# Antibody Fv design against ribosome hibernation protein YhbH

Target, YhbH from Flavobacteriaceae: MQIIYEYHDVSASSSLEAIAKDKLESLQKKFNFVHRADVFFKVQNRTDDKEQICDIRLSLPGPRIFASTHAETFEAAIAETIRDLEIQLNKTKDKMGAR

Starting Fv, numbered sequentially along each chain: VH: EVQLVQSGAEVKKPGSSVKVSCKASGGSIRNDPISWVRQAPGQGLEWMGVILLKHEYTNYAQKFQGRVTITADESTSTAYMELSSLRSEDTAVYYCARAILRKRRGLAMEYWGQGTLVTVSS VL: NFMLTQPHSVSESPGKTVTISCTRSSGSIGKYGVQWYQQRPGSAPTTVIYDFNKRPSGVPDRFSGSIDSSSNSASLTISGLKTEDEADYYCQSGDDNAVAAVFGGGTKLTVL

Modelled complex:
């Protein structure tokens, strides 16, 4: 799987990329039709208690899918975003099987 | 403070297309979702789709998939909704809305445009 | 996919309290955010509640939102009802696709 990282008001981090890569590769083993992920790490000036953001767009046959999580840490945001994507991917897989 | 100003009312023939604009003043459209919602006369609100310009991502309601295209131009802070193959039942007021995405809580429309009446008649 | 069901109309006298329900057909009401919009005749909608129970700046605290897991529903409550509250009210929510939205059918509030 191709993985592209973007950083917005955040310094690039090889440790964050390693965590995201590990989880995305595990996700692809379950859903082998996913061929690209675009990962966005952000910190925003809009305040709430959870400011660190991980957004992920997945490219697959058909429409792209997207999830976004705000959390206290990027590691937690990655985990939640992956969990949200897995739910969407299960629905996509069911549609592919029903066709 | 963000204001959304939409293009003027249009009268269209069946089978044609319409492109409604939505200009944001006092801010950029790059960072927040822009959603489109329509309302036929005497009917309720119906979600059409959304653009997340920063993420190069669009999503459309299934009913409009294949007929609607939502685009944006960051340099003019303007979003567009184009609806093709117009039918009389597409007569409606079309609203743009600047939304906020909070965790997995979905789109919340924060600011609404004034609406654009599109009338489809022969 | 899912539906949000609202009563077609409700009415109540000035000064009283009204509650408008919004029932979700599938999936948990509490898992995804619920928004409420007010639309006065001839006007664009405005947001009165977001994320279940939060009020935008400028919305009076007599507007409140709640959810009930047992009935899988959300409610908009307007206390101290005023004649200017006469409007259409729409609930809205989403699902696992966080960048999608579904509106309820709308409720006409009449203040008599």
């Amino acid at each position: 799987m191709q993985i592209i990282y973007e950083y917005h008001d955040v310094s690039a981090s090889s440790s964050l990329e390693a965590i995201a890569k590990d989880k995305l590769e595990s996700l692809q083993k379950k859903f082998n039709f996913v061929h690209r992920a675009d990962v966005f790490f952000k910190v925003q000036n809009r305040t709430d208690d959870k400011e660190q953001i991980c957004d992920i767009r997945l490219s697959l046959p058909g429409p792209r899918i997207f999830a976004s999580t705000h959390a206290e840490t990027f590691e937690a945001a990655i985990a939640e975003t992956i969990r949200d994507l897995e739910i969407q991917l299960n629905k996509t897989k069911d549609k592919m099987g029903a066709r | 403070e963000v204001q959304l100003v939409q293009s003027g009312a249009e009268v269209k023939k069946p089978g044609s297309s319409v492109k409604v604009s939505c200009k944001a003043s006092g801010g950029s459209i790059r960072n927040d979702p822009i959603s489109w919602v329509r309302q036929a006369p005497g009917q309720g609100l119906e979600w059409m789709g959304v653009i997340l310009l920063k993420h190069e991502y669009t999503n459309y309601a299934q009913k409009f998939q294949g007929r609607v295209t939502i685009t944006a131009d960051e340099s003019t802070s303007t979003a567009y909704m184009e609806l093709s193959s117009l039918r009389s039942e597409d007569t409606a007021v079309y609203y743009c809305a600047r939304a906020i995405l909070r965790k997995r809580r979905g789109l919340a429309m924060e600011y609404w445009g004034q609406g654009t009446l599109v009338t489809v008649s022969s | 996919n899912f539906m949000l069901t609202q009563p077609h109309s409700v009415s109540e006298s000035p000064g009283k309290t009204v509650t408008i329900s919004c029932t979700r057909s599938s999936g948990s009401i509490g898992k995804y955010g619920v928004q409420w919009y007010q639309q006065r005749p001839g006007s664009a909608p405005t947001t009165v509640i977001y994320d279940f129970n939060k009020r935008p700046s400028g919305v009076p605290d007599r507007f409140s939102g709640s959810i009930d897991s047992s009935s899988n529903s959300a409610s908009l409550t307007i206390s101290g009802l005023k004649t200017e509250d006469e409007a259409d009210y729409y609930c809205q929510s989403g699902d696992d696709n966080a960048v999608a939205a579904v509106f309820g059918g709308g409720t006409k509030l009449t203040v008599l």

Every structure and binding outcome here was computed, and none was measured.

## Across the CDR loops

Design 1 combined VH Asp32Asn, Tyr57Asp, Arg98Pro and Arg104Lys. VH Asp32 and Arg104 had formed salt bridges with target Arg46 and Asp84, respectively. VH Tyr57 had rested on target Arg64, Ile65 and Phe66, and VH Arg98 had sat near the like-charged target Arg46. Taken together, the swaps appeared to strongly disfavor predicted binding. No reliable pose emerged, so the cause could not be traced.

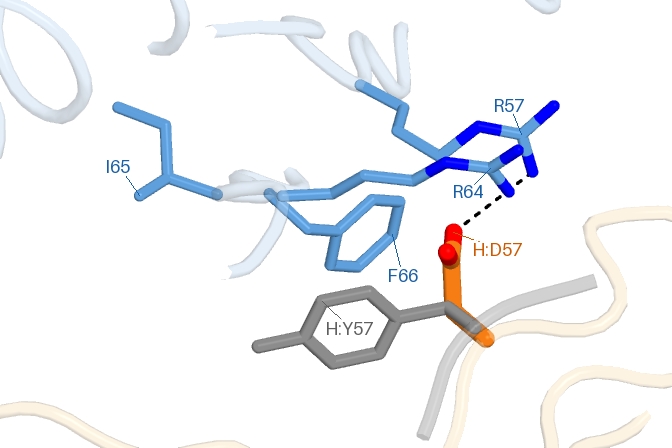
VH Tyr57Asp, with the old side chain gray, the new one orange, and target Arg57, Arg64, Ile65 and Phe66 blue. The close-ups each come from a single predicted structure, whose polar contacts are dashed; the discussion ignores those that don't recur across predictions.

Design 2 revisited three of those positions in the starting Fv with VH Asp32Tyr, Tyr57Phe and Arg104Pro, and added VL Asp96Tyr. VL Asp96 had touched target Ile87 and paired with Lys91. In this binder, the set sharply reduced modelled binding. The complex was too uncertain to read, although lost salt bridges or a proline in CDR-H3 could have contributed.

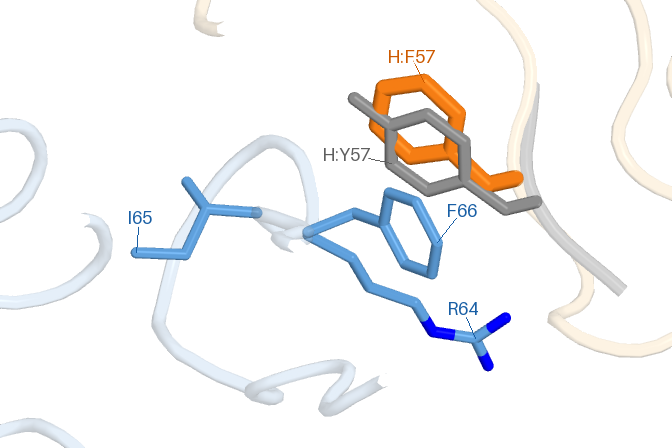
VH Tyr57Phe beside target Arg64, Ile65 and Phe66.

Design 3 made VH His55Arg and Ile100Trp with VL Asn97Arg and Val99Trp. VH His55 had packed against target Phe40, Asp55 and Phe66, with a hydrogen bond to Asp55 and a backbone one to Arg57. VL Val99 had met target Phe66, while VH Ile100 and VL Asn97 had only grazed target Arg46 and Gln88, respectively. Once these swaps were in the sequence, predicted affinity was far lower. The binder could not be placed confidently, perhaps because every replacement added bulk.

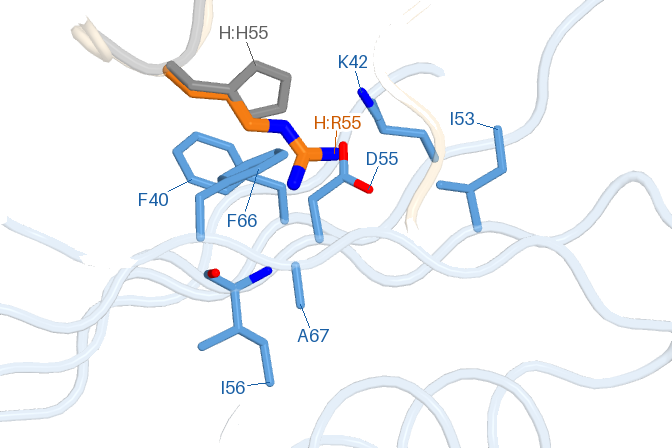
VH His55Arg laid onto the earlier design's pose, near target Phe40, Lys42, Asp55 and Phe66.

Design 4 paired VH Tyr57Phe with Arg104Lys, changing the ring on target Arg64, Ile65 and Phe66 and the partner of target Asp84. Together, the swaps appeared neutral for predicted binding and were not kept. VH Phe57 retained the packing and also reached target Arg57, while VH Lys104 bridged to target Glu80 and Asp84. Each probably preserved the chemistry its site used.

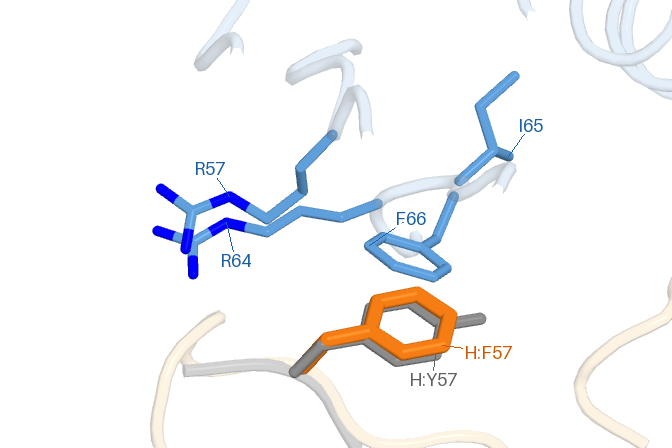
VH Tyr57Phe with target Arg57, Arg64, Ile65 and Phe66.

Design 5 introduced VH Tyr57Trp, Ile100Phe and Lys103Tyr with VL Asp96Gly. These altered the same ring, the faint contacts of VH Ile100 and Lys103 with target Arg46 and His70, and the VL contact with target Ile87 and Lys91. In this binder, the combination greatly reduced computed binding. No dependable structure explained the loss, and the starting Fv remained the current lead.

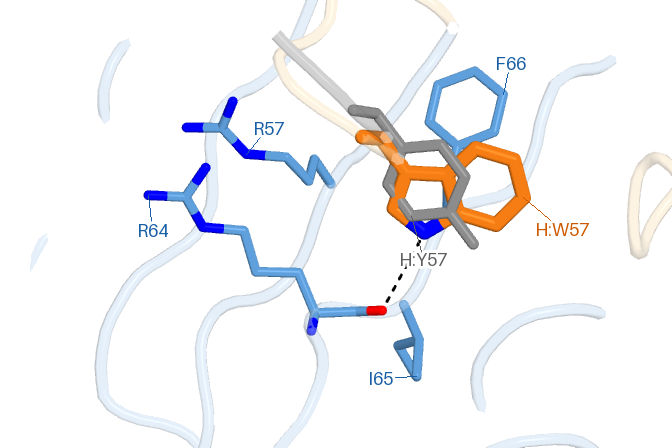
VH Tyr57Trp among target Arg57, Arg64, Ile65 and Phe66.

## CDR-H2 and the target's strands

Design 6 made the single swap VH Lys54Tyr, where the lysine had stood close to target Lys42. Taken on its own, it appeared to strongly favor predicted binding, and this design became the current lead. The tyrosine packed against target Phe40 and Lys42. It likely relieved repulsion between positive charges while supplying a ring suited to an aromatic neighbor and a lysine's hydrocarbon stem.

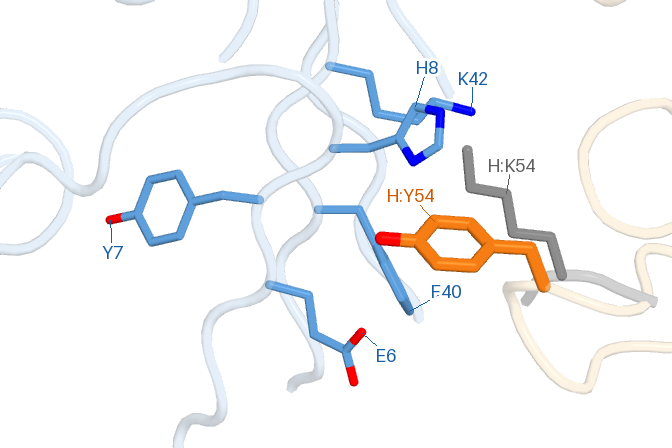
VH Lys54Tyr near target Glu6, His8, Phe40 and Lys42.

Design 7 tried VH His55Asp, replacing the ring that lay on target Phe40 and Phe66 and hydrogen-bonded to target Asp55. In this binder, the swap reduced modelled binding and was dropped. The aspartate gained a salt bridge to target Lys42 but lost the hydrogen bond to target Asp55. Bringing two carboxylates together probably cost more than the new bridge returned.

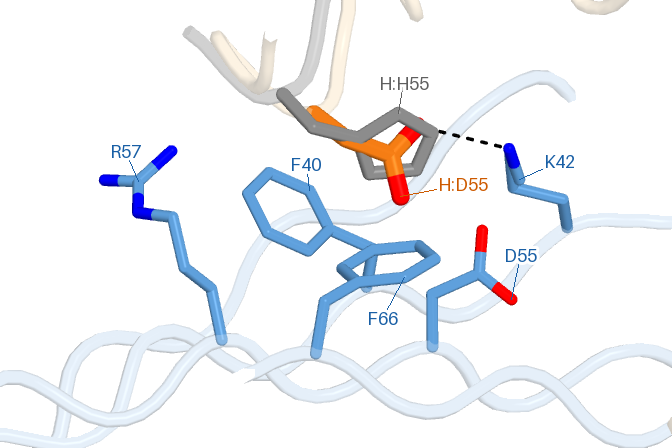
VH His55Asp with target Phe40, Lys42, Asp55, Arg57 and Phe66.

Design 8 isolated VH Tyr57Phe, at a tyrosine that touched target Arg64 and Phe66 in the current lead. Once it was in the sequence, predicted affinity was about unchanged, so the current lead stayed. Phenylalanine covered target Arg57, Arg64, Ile65 and Phe66, suggesting that the hydroxyl contributed little.

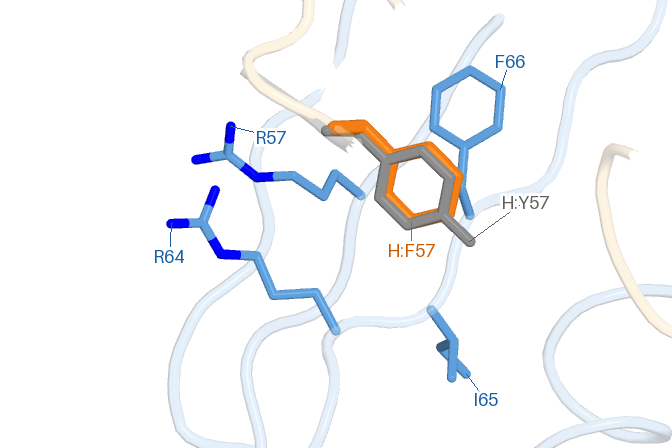
VH Tyr57Phe next to target Arg57, Arg64, Ile65 and Phe66.

Design 9 changed the same contact with target Arg64 and Phe66 through VH Tyr57Ser. By itself, the swap appeared to heavily disfavor predicted binding, and it was discarded. No trustworthy pose resulted. Since phenylalanine had been tolerated, the likely loss was the ring's packing surface, which a small polar side chain could not supply.

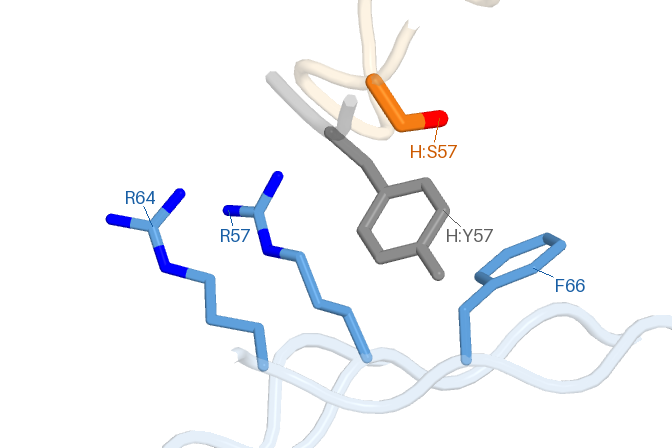
VH Tyr57Ser beside target Arg57, Arg64 and Phe66.

## The target's helix and adjoining strands

Design 10 combined VH Arg104Tyr and Arg105Lys. Both arginines had formed salt bridges with target Asp84, and VH Arg104 also with target Glu80. In this binder, the pair boosted computed binding and was carried into the current lead. VH Tyr104 made no lasting target contact, whereas VH Lys105 bridged both acids and hydrogen-bonded to target Thr69. Elsewhere, VL Asp96 lost its bridge to target Lys91. One well-placed lysine may have served the acidic patch better than adjacent arginines, but neither swap was tested alone.

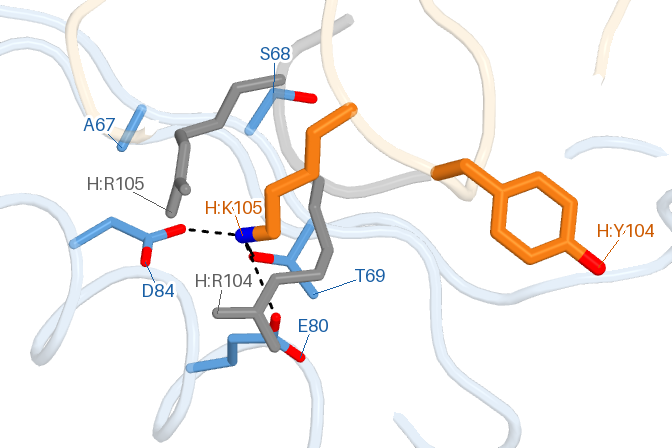
VH Arg105Lys and Arg104Tyr near target Ser68, Thr69, Glu80 and Asp84.

Design 11 made VH His55Tyr and Tyr57Phe with VL Asp96Tyr and Val99Thr. VH His55 had contacted target Phe40, Asp55, Arg57 and Phe66, and VH Tyr57 had lain on target Ile65 and Phe66. VL Asp96 had touched target Ile87, and VL Val99 target Phe66. With these swaps in the sequence, predicted affinity was higher, and this became the current lead.

VH Tyr55 kept the histidine's contacts and added a hydrogen bond to target Lys42. VL Tyr96 spread along the helix over target Asp84, Ile87, Gln88 and Lys91. VH Phe57 added target Arg64, and VL Thr99 stayed on target Phe66. The tyrosines' extra bonding and packing offered a plausible explanation, though the gain could be assigned only to the whole set.

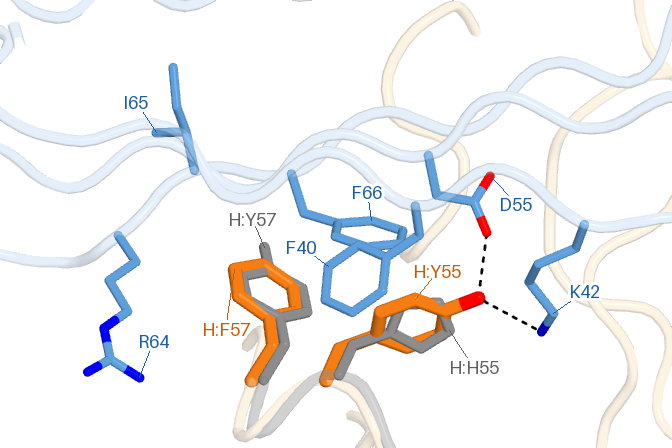
VH His55Tyr and Tyr57Phe with target Phe40, Lys42, Asp55, Arg64, Ile65 and Phe66.

## CDR-H3 and its neighboring loops

Design 12 tested VH Glu110Asp, at a glutamate that had only brushed target Arg46. Taken on its own, the swap appeared binding-neutral in the prediction and was not retained. The shorter acid had no consistent target contact, suggesting a peripheral position.

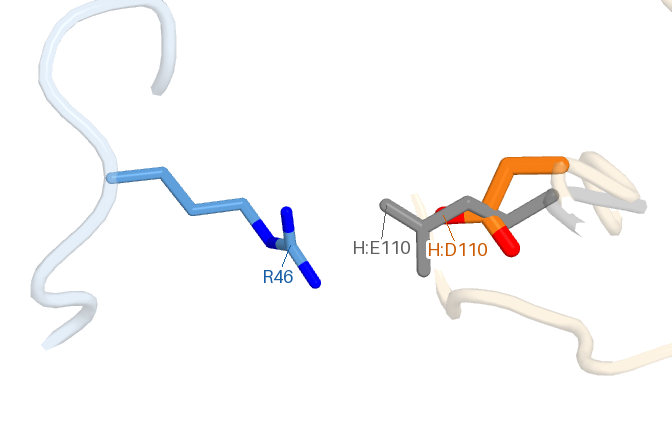
VH Glu110Asp and target Arg46.

Design 13 made VH Ile100Glu, where the isoleucine now packed against target Arg46. In this binder, the swap sharply reduced predicted binding and was dropped. The glutamate touched and hydrogen-bonded to target Asn45, forming no salt bridge with Arg46. Nonpolar packing against the arginine probably mattered more here than offering it an opposite charge.

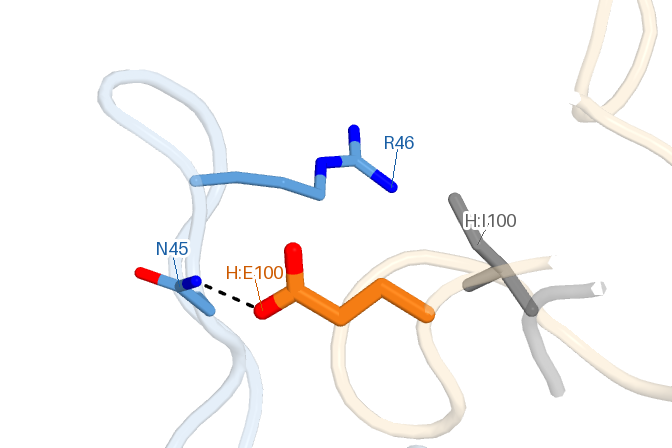
VH Ile100Glu beside target Asn45 and Arg46.

Design 14 paired VH Tyr54Gln with Lys103Tyr. VH Tyr54 had rested on target Phe40, while VH Lys103 had packed against target Glu51 and His70 and formed a salt bridge with the glutamate. Once both swaps were in, expected affinity was lower, and the current lead stood. VH Gln54 hydrogen-bonded to target Lys42, and VH Tyr103 lay on target Lys50 and His70. Losing the aromatic contact, the salt bridge or both may have outweighed these additions.

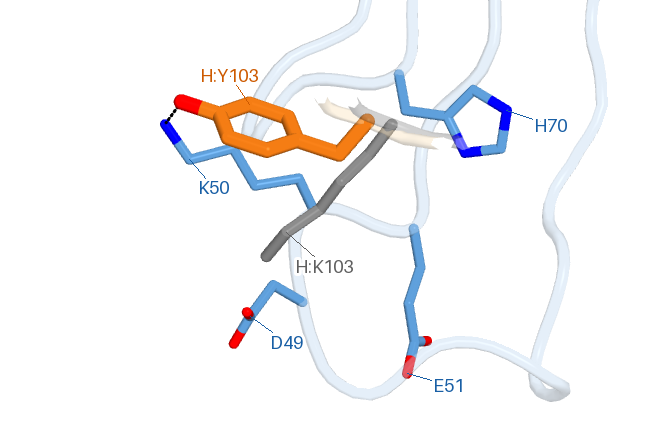
VH Lys103Tyr near target Asp49, Lys50, Glu51 and His70.

Design 15 combined VH Arg102Tyr with the reversion VL Tyr96Asp. VH Arg102 had bridged to target Asp48 while sitting near target Arg46, and VL Tyr96 had covered target Asp84, Ile87, Gln88 and Lys91. Taken together, the swaps appeared to strongly disfavor modelled binding. VH Tyr102 found no stable target partner. VL Asp96 regained its bridge to target Lys91 and made a backbone hydrogen bond to Gln88, but packed against neither. The lost CDR-H3 salt bridge or the reduced helix coverage could each have been responsible.

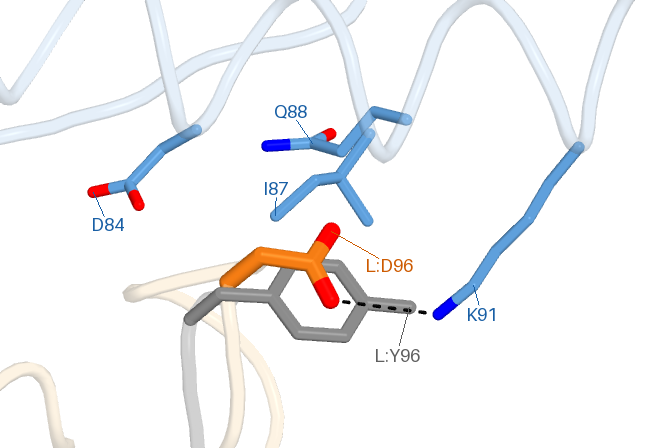
VL Tyr96Asp with target Asp84, Ile87, Gln88 and Lys91.

## The whole interface

Design 11 was the best overall, with a confident modelled interface and far better predicted binding than the start. It carried VH Lys54Tyr, His55Tyr, Tyr57Phe, Arg104Tyr and Arg105Lys, plus VL Asp96Tyr and Val99Thr.

Final Fv: VH: EVQLVQSGAEVKKPGSSVKVSCKASGGSIRNDPISWVRQAPGQGLEWMGVILLYYEFTNYAQKFQGRVTITADESTSTAYMELSSLRSEDTAVYYCARAILRKYKGLAMEYWGQGTLVTVSS VL: NFMLTQPHSVSESPGKTVTISCTRSSGSIGKYGVQWYQQRPGSAPTTVIYDFNKRPSGVPDRFSGSIDSSSNSASLTISGLKTEDEADYYCQSGDYNATAAVFGGGTKLTVL

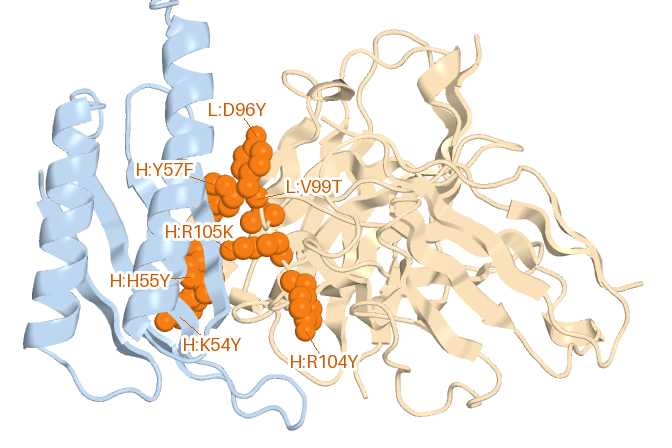
The final complex, with the target pale blue, the binder pale orange and side chains that differ from the start as orange spheres.

The predictions favored an aromatic CDR-H2 over target Phe40 and Phe66: tyrosine at VH 54, a hydrogen-bonding ring at VH 55, and tyrosine or phenylalanine at VH 57. VH Leu52, VH Leu101 and VL Thr99 completed the packing around target Phe66, and nonpolar VH Ile100 suited target Arg46.

With support only from combined swaps, they also favored tyrosine at VL 96 along the helix, and positive side chains at VH 102, 103 and 105 facing target Asp48, Glu51 and the Glu80/Asp84 pair, respectively. The clearest choices to avoid were lysine at VH 54, aspartate at VH 55, serine at VH 57 and glutamate at VH 100, each of which likely brought like charges together or gave up useful packing.